Substitutions in a minibinder against an enterococcal PTS EIIA domain protein

The target was a PTS EIIA type-1 domain-containing protein from Enterococcus, from a family that relays phosphate during bacterial sugar uptake. The site was a largely hydrophobic patch of strands and loops, bordered by short helices and acidic side chains.

Target sequence: MFNLFKKKRNEVASPMTGQVILITEVEDAVFSSKAMGDGFAVKPSERNVYSPIKGKVTSIFPTKYAIGLVDEKGLDVLVHIGIDTVELAGNGFEITVQEGANVDFDTQVATVDLAYLKSKNKPTTTMVIWTNGAKATLAIKPGQYTAKTIIGEVK

Starting binder sequence: MDYEEALPLFIMLKVTAEETLKVLGKIDAESIKPINSDILELKLKSGEKVRLEIVEDENGNVKLFMETPYRVVEFEPNSEVGEKAMKVLIEDFR

Structure prediction before any mutation:
Amino acid sequence: MFNLFKKKRNEVASPMTGQVILITEVEDAVFSSKAMGDGFAVKPSERNVYSPIKGKVTSIFPTKYAIGLVDEKGLDVLVHIGIDTVELAGNGFEITVQEGANVDFDTQVATVDLAYLKSKNKPTTTMVIWTNGAKATLAIKPGQYTAKTIIGEVK
Amino acid sequence: MDYEEALPLFIMLKVTAEETLKVLGKIDAESIKPINSDILELKLKSGEKVRLEIVEDENGNVKLFMETPYRVVEFEPNSEVGEKAMKVLIEDFR
Repeated sequence: MFNLFKKKRNEVASPMTGQVILITEVEDAVFSSKAMGDGFAVKPSERNVYSPIKGKVTSIFPTKYAIGLVDEKGLDVLVHIGIDTVELAGNGFEITVQEGANVDFDTQVATVDLAYLKSKNKPTTTMVIWTNGAKATLAIKPGQYTAKTIIGEVK
Repeated sequence: MDYEEALPLFIMLKVTAEETLKVLGKIDAESIKPINSDILELKLKSGEKVRLEIVEDENGNVKLFMETPYRVVEFEPNSEVGEKAMKVLIEDFR
């Protein structure tokens, strides 16, 4: 009976349909330098945002561009929609979860109006960041994915 | 609210403050650091500082603070912290 003691994988899914890239490839030095933490990003082609992890919603930013999550191992994760989108003051975003909600890869957390962001000259690139990253080792496979697809794990 | 429950709100305060200052053109990416302490100093291009603090009192109640060169603001530890912090920084640095 060995399978009950096998270490559970901390899987990560793409939160959006689009091109998954390494955080170091993001077109903004704050993200690409890992100043906010290690992570990955998606250049999205579709508006729906899903949870990249299994866990809980810990915070919803009032300006709706970002959602805080905690995974099953207690790691803090930030889903950050677009770049410099704080100045949109919540316009272009709809949050579809509540604080305290349980989430998994099938749980939609937000909808983003991609055309609106583009009309405001905001990149739509969406980052998934482990904000207490000293405890997270990421193994993410870049590429084109549909939303909810497992793309790697956190060790 | 205890410290562990408030930590996501301190993360929200930090992220919102840094990104508001970035959009206002007041802080460089090199001055932004991952969370490493209950006290964070954000060094602005001007040489001025914005200080963020999470404090647990002797009764276990948590408070959040932001100090600009112009004022010290105490936040209740709730989801409104981000919007209030953004408003303060726009007022102080615009």

The 94-residue binder laid its first helix across target Met36, Phe61, Leu78 and His80, with a loop, its first strand and its second helix touching the margins. All structures and binding effects were computed rather than measured. Each round was compared with the reference, the best design up to that point, beginning with the starting binder. Substituted residues always belonged to the binder.

Round 1 changed Thr16 to Ile in the first helix, where threonine had grazed target Phe61 and Tyr65. Predicted binding was about the same, and the substitution was not kept. Isoleucine rested against target Phe61 and Pro62, but binder Ala29 and Ile32 lost contact with target Val30, which may have offset the added packing.

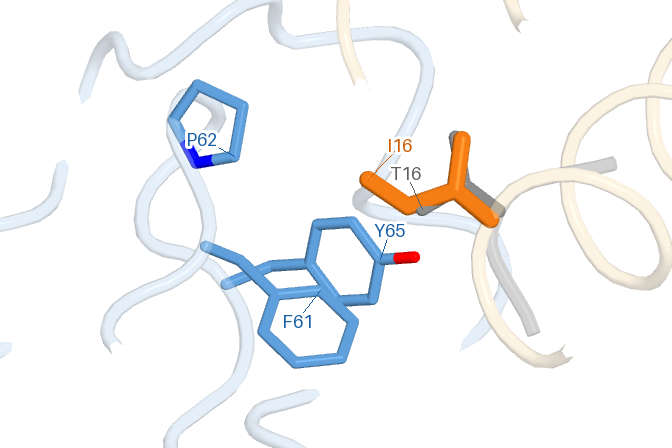
Thr16 to Ile, with the old side chain gray, the new one orange, and target Phe61, Pro62 and Tyr65 blue. Only one of the repeated predictions is pictured each time, with dashes for its possible hydrogen bonds; the text goes by what most predictions agree on, which may be fewer bonds.

Round 2 combined Lys22 to Arg, Ile32 to Val and Ser79 to Thr. Lys22 had formed salt bridges with target Asp28 and Asp84 and touched Val30. Ile32, in the first strand, had met target Val30 and Ala35, while Ser79, in the second helix, had brushed target Ile60 and Pro62. The variant was predicted to bind worse. Arginine kept the salt bridges without touching Val30, valine met target Ala29 and Val30, and threonine reached target Phe61. The binder also shifted, possibly seating its first helix less well.

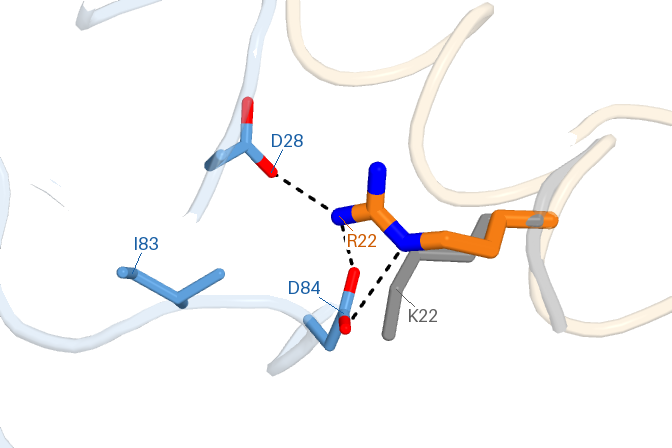
Lys22 to Arg near target Asp28, Ile83 and Asp84, with the old binder laid onto the new pose.

Round 3 introduced Pro8 to Ser, Ile11 to His and Pro34 to Asp. Early in the first helix, Pro8 had contacted target Thr58, and Ile11 target Asp76 and Thr131; the strand residue Pro34 had met target Ala35. Predicted affinity fell sharply, and the binder could not be placed reliably. Exchanging nonpolar side chains for polar ones may have removed useful packing.

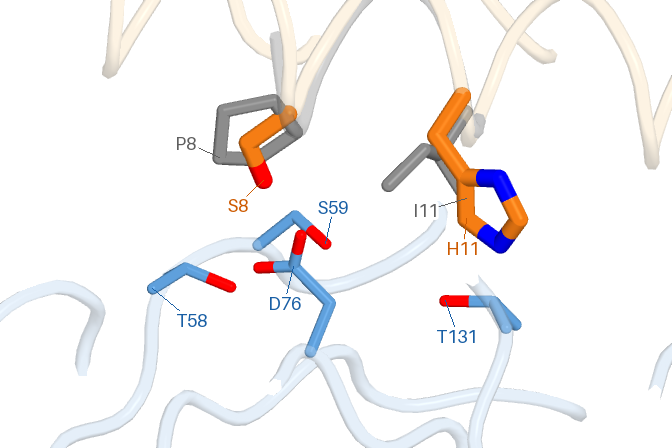
Pro8 to Ser and Ile11 to His, laid onto the earlier pose near target Thr58, Asp76 and Thr131.

Round 4 paired Met12 to Tyr with Val23 to Arg, both in the first helix. Methionine had lain against target Phe61 and Pro62, and valine against target Asp84 and Glu87. The pair came out far behind in the prediction. No dependable binding arrangement emerged, so crowding by either larger side chain remained only a possibility.

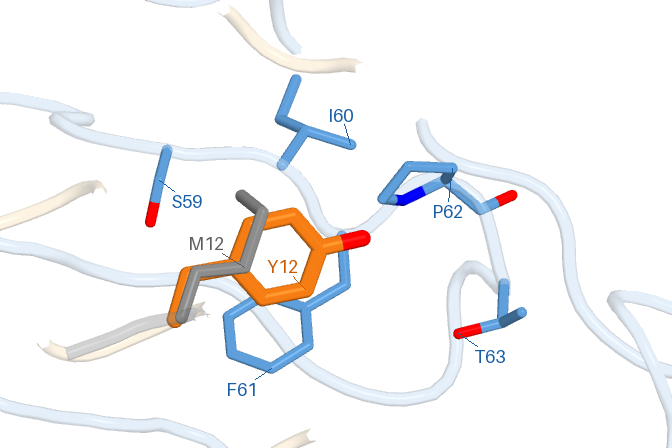
Met12 to Tyr, laid onto the earlier pose near target Phe61 and Pro62.

Round 5 tested Glu19 to Tyr and Thr20 to Leu. Glutamate had touched target Met36 and hydrogen-bonded to His80, whereas threonine had scarcely reached target Val86. Predicted binding was much weaker, and the binder's position was uncertain. A rigid aromatic ring may have fitted poorly beside His80, although the leucine could also have contributed.

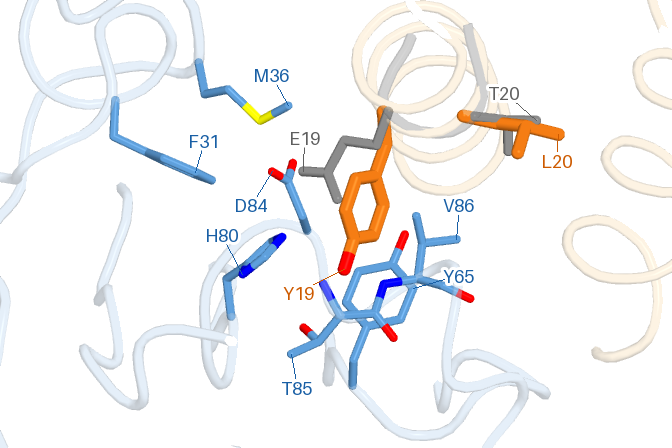
Glu19 to Tyr and Thr20 to Leu, laid onto the earlier pose near target Met36, His80 and Val86.

Round 6 changed Pro8 to Ala and Ala29 to Ser. The proline had rested on target Thr58, and the loop alanine on the target's own Ala29 and Val30. This design was predicted to bind far worse. It yielded no trustworthy model of the complex, leaving no contacts to explain the loss.

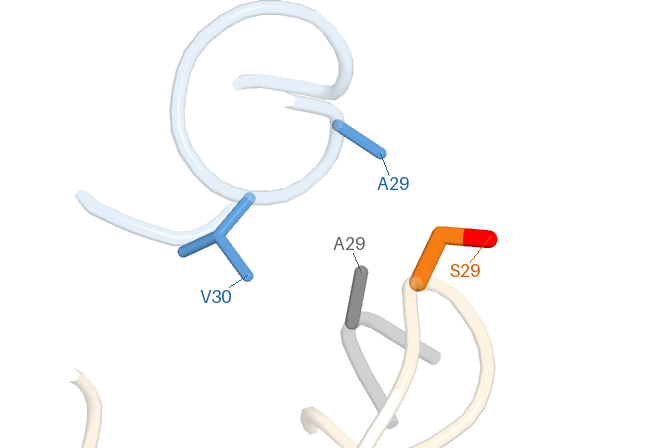
Binder Ala29 to Ser beside target Ala29 and Val30.

Round 7 brought together Val15 to Phe, Glu83 to Asp and Met86 to Leu. Val15 had sat centrally on target Met36, Phe61 and Leu78. In the second helix, Glu83 had touched target Pro62, and Met86 had skimmed target Thr63 and Val86. Predicted affinity fell steeply. Phenylalanine additionally reached target Phe31, His80 and Ile129, aspartate stayed on Pro62, and leucine made no lasting contact. The ring may have been too bulky despite its wider reach, but its effect was not isolated.

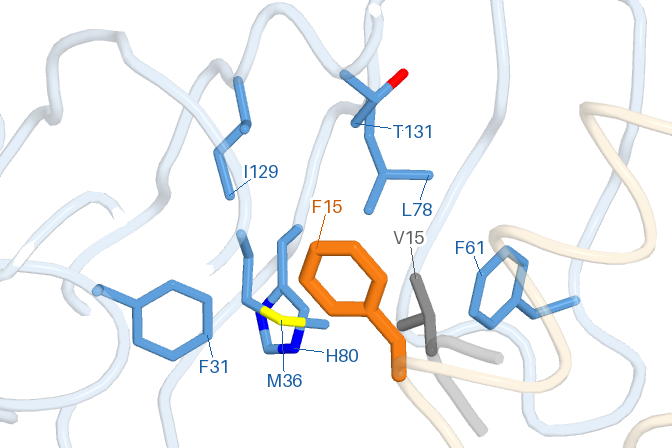
Val15 to Phe among target Phe31, Met36, Phe61, Leu78, His80 and Ile129.

Round 8 changed only Ser79 to Tyr, at a position in faint contact with target Ile60 and Pro62. The variant came out far behind in the prediction. Tyrosine lay against target Ser59 and Phe61, and the binder moved, separating its Pro8, Ile11 and Met12 from target Thr58, Asp76 and Pro62, respectively. The large ring probably displaced the first helix.

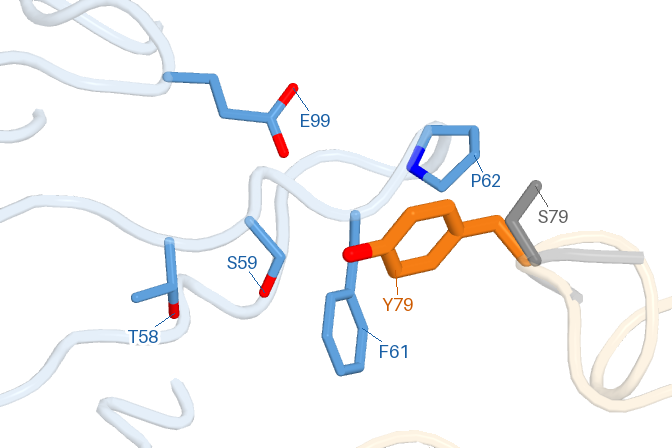
Ser79 to Tyr near target Ser59, Phe61 and Pro62, with the old binder laid onto the new pose.

Round 9 changed only Glu18 to Ile, where the first helix had just reached target Met36. Predicted binding was much stronger, and this design became the reference. Isoleucine packed against Met36, while binder Glu19 left that residue for target Val86 and some loop and strand contacts lapsed. Covering a methionine with a hydrocarbon side chain was probably more favorable than placing a carboxylate beside it.

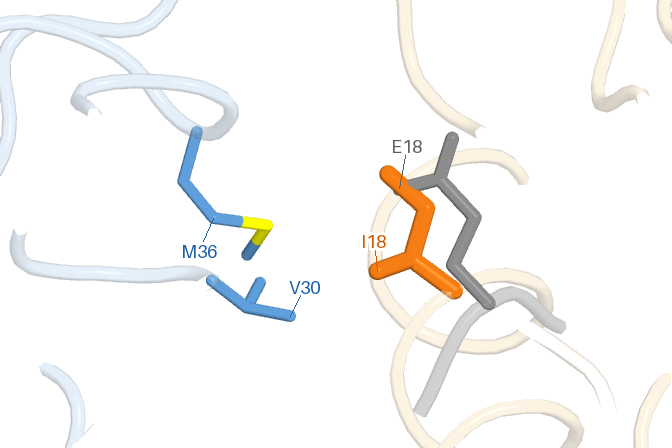
Glu18 to Ile beside target Val30 and Met36.

Round 10 combined Met12 to Val, Ile18 to Leu and Val23 to Asn. Met12 had covered target Phe61 and Pro62, Ile18 target Met36, and Val23 target Asp84, Val86 and Glu87. The combination was predicted to bind much worse. Valine reached only Phe61, leucine remained on Met36, and asparagine left Asp84 but hydrogen-bonded to Glu87. Poorer shape matching along the helix may have outweighed that bond.

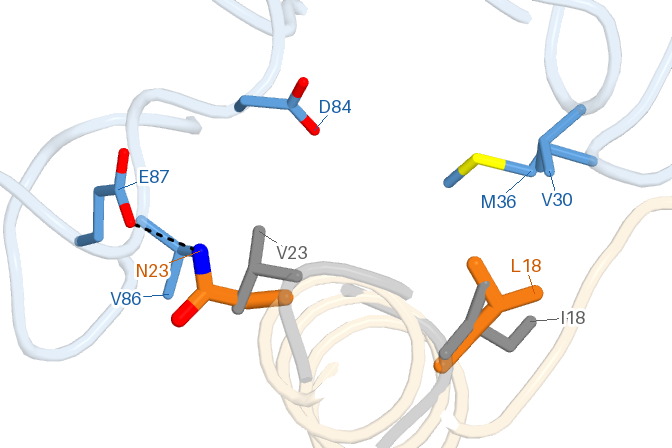
Val23 to Asn and Ile18 to Leu near target Met36, Asp84, Val86 and Glu87.

Round 11 paired Met12 to Leu with Ser37 to Thr. Methionine had contacted target Phe61 and Pro62, while the loop serine had no consistent partner on the target. Predicted affinity fell. Leucine touched Phe61 alone and threonine stayed off the interface, suggesting that branched leucine followed this surface less well than flexible methionine.

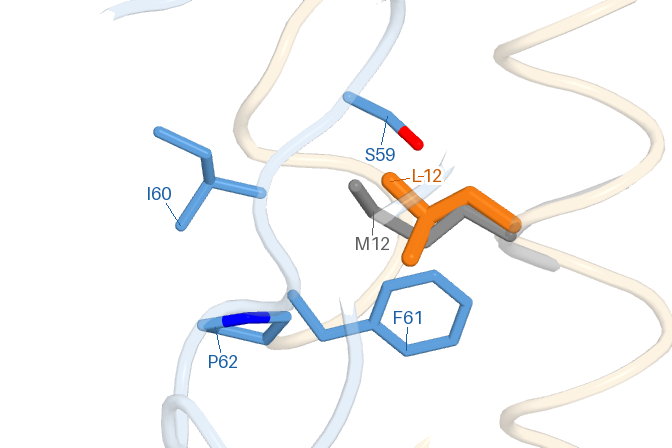
Met12 to Leu beside target Ser59, Ile60, Phe61 and Pro62.

Round 12 introduced Thr16 to Glu, Val23 to Arg and Gly82 to Met. Thr16 had lightly touched target Phe61 and Tyr65, Val23 had met target Asp84, Val86 and Glu87, and Gly82, in the second helix, had grazed target Pro62. Predicted binding was weaker. Glutamate packed against both rings and hydrogen-bonded to Tyr65, but arginine retained only Glu87 and methionine found no stable partner. Binder Glu19 also lost its packing against target His80, so the new bond may not have repaid the disruption.

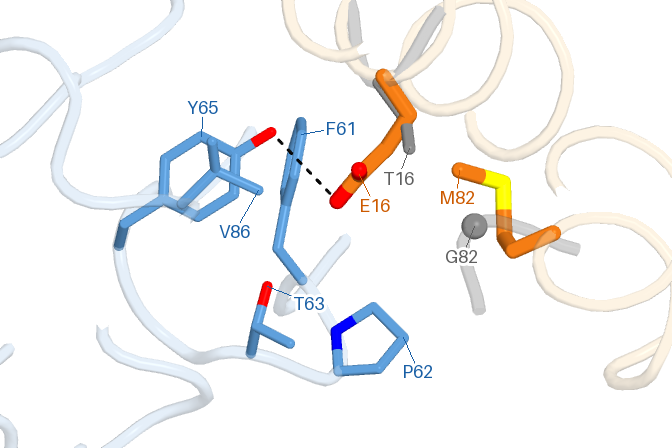
Thr16 to Glu and Gly82 to Met near target Phe61, Pro62 and Tyr65.

Round 13 tested Leu9 to Tyr and Val23 to Ser. Leucine, early in the first helix, had made no persistent target contact, while valine had lain against target Asp84, Val86 and Glu87. The pair came out ahead in the prediction and joined Ile18 in the reference. Tyrosine hydrogen-bonded to target Glu99, and serine to target Glu87. Hydroxyl groups plausibly suited these acidic edges, although the credit could not be divided.

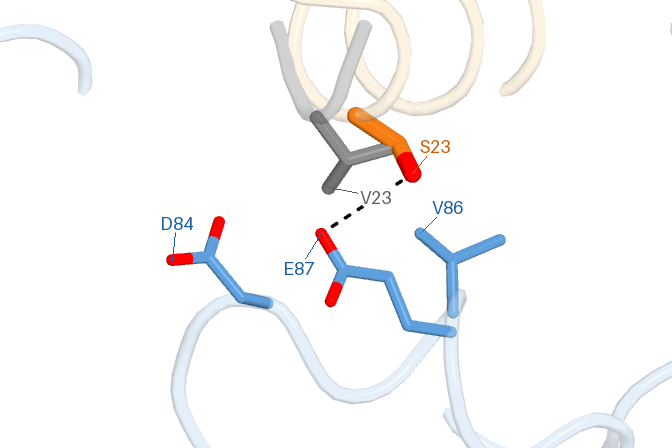
Val23 to Ser beside target Asp84, Val86 and Glu87.

Round 14 changed Ile11 to Gln, Met12 to Arg and Glu19 to Ile. Ile11 had touched target Asp76 and Thr131, and Met12 target Phe61. Glu19 had contacted target Tyr65 and Val86 and hydrogen-bonded to His80, close to the like charge of Asp84. Predicted affinity fell a long way. Glutamine hydrogen-bonded to Thr131, arginine formed a salt bridge with target Glu99, and isoleucine added target Phe31 and Met36. However, binder Tyr9 and Ser23 lost their hydrogen bonds, the former perhaps because arginine competed for Glu99.

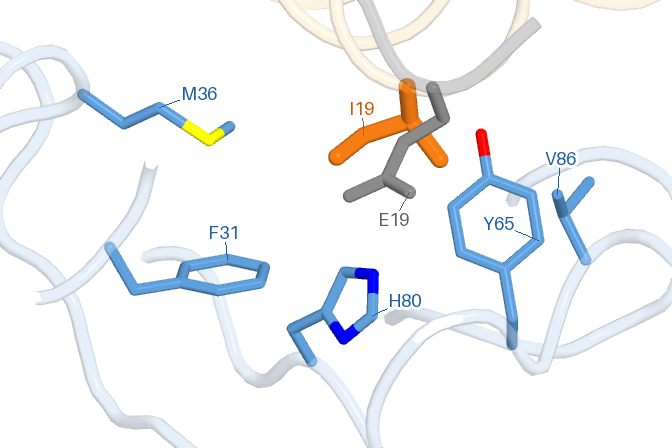
Glu19 to Ile among target Phe31, Met36, Tyr65, His80 and Val86.

Round 15 examined Pro8 to Ala alone, at the contact with target Thr58. Predicted binding was essentially unchanged, and the reference kept proline. Alanine preserved the contact, so the ring appeared dispensable. This pointed toward Ala29 to Ser, or the combination, as the problem in round 6, although the background had since changed.

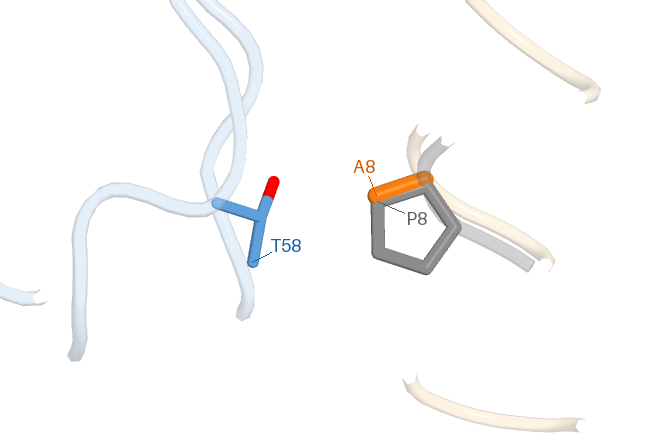
Pro8 to Ala beside target Thr58.

Round 16 paired Pro8 to Arg with Met12 to Leu, replacing residues that had touched target Thr58 and Phe61, respectively. The variant was predicted to bind worse. Both contacts survived, and arginine added target Val70 and a salt bridge with target Asp76, but binder Ser23 lost its hydrogen bond. As in round 11, leucine may have been the liability, and an exposed salt bridge often offers little compensation.

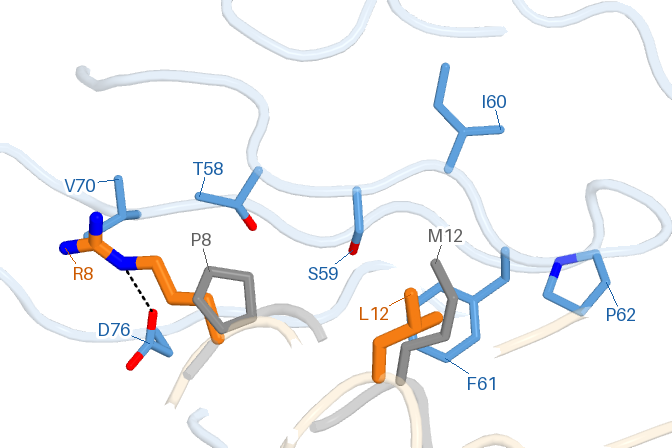
Pro8 to Arg and Met12 to Leu near target Thr58, Phe61, Val70 and Asp76.

Round 17 combined Glu19 to Met, Ser23 to Val and Gly82 to Ala. Glutamate had hydrogen-bonded to target His80 near Asp84, serine had bonded to target Glu87, and glycine had only skimmed target Pro62. Predicted affinity rose, and all three substitutions were kept. Methionine spread across target Phe31, Met36, Tyr65, His80 and Val86, the restored valine met target Asp84, Val86 and Glu87, and alanine rested on Pro62. Broader nonpolar packing and relief of repulsion from Asp84 probably outweighed the lost hydrogen bonds, though no substitution was isolated.

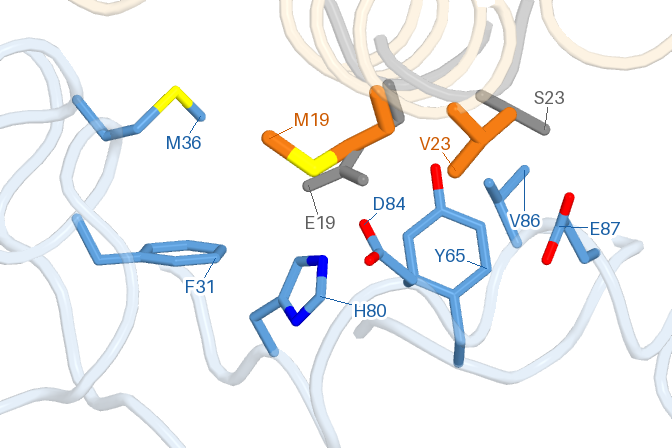
Glu19 to Met and Ser23 to Val among target Phe31, Met36, Tyr65, His80, Asp84, Val86 and Glu87.

The round 17 design ranked highest overall. It had a confidently modelled interface and was predicted to bind far better than the start, from which it differed by Leu9 to Tyr, Glu18 to Ile, Glu19 to Met and Gly82 to Ala.

Final binder sequence: MDYEEALPYFIMLKVTAIMTLKVLGKIDAESIKPINSDILELKLKSGEKVRLEIVEDENGNVKLFMETPYRVVEFEPNSEVAEKAMKVLIEDFR

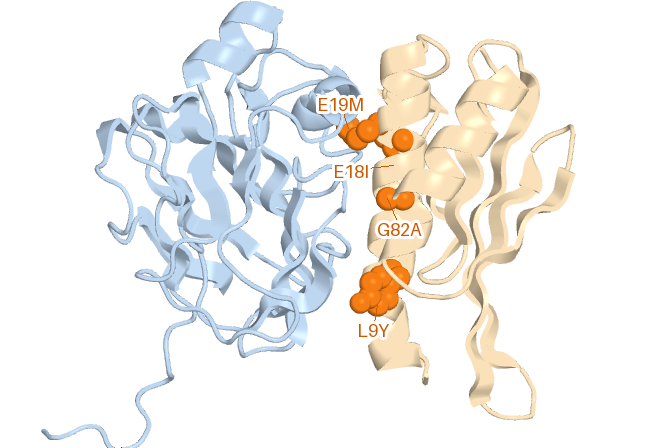
The whole final complex, with the target pale blue, the binder pale orange and side chains that differ from the start as orange spheres.

The predictions favored a binder whose first helix presented a nonpolar face of moderate bulk: Met12 on target Phe61, Val15 on target Met36, Phe61 and Leu78, Ile18 on target Met36, and flexible Met19 beside target Phe31 and His80. The evidence was clearest for isoleucine over glutamate at position 18. Around this core, the favored design set Ile11 against target Asp76, Lys22 between target Asp28 and Asp84, and Tyr9 toward target Glu99. Small side chains were compatible with binder positions 8 (proline or alanine), 23 (valine or serine), 79 (serine) and 82 (alanine).

The predictions disfavored added bulk at binder position 79. With less certainty, because the substitutions came in groups, they also disfavored replacing Met12, aromatic rings at 15 or 19, polar residues at 11 and arginine at 23. Extra contacts alone did not ensure stronger predicted binding, and the favored side chains were those that covered the hydrophobic patch while leaving the helix in place.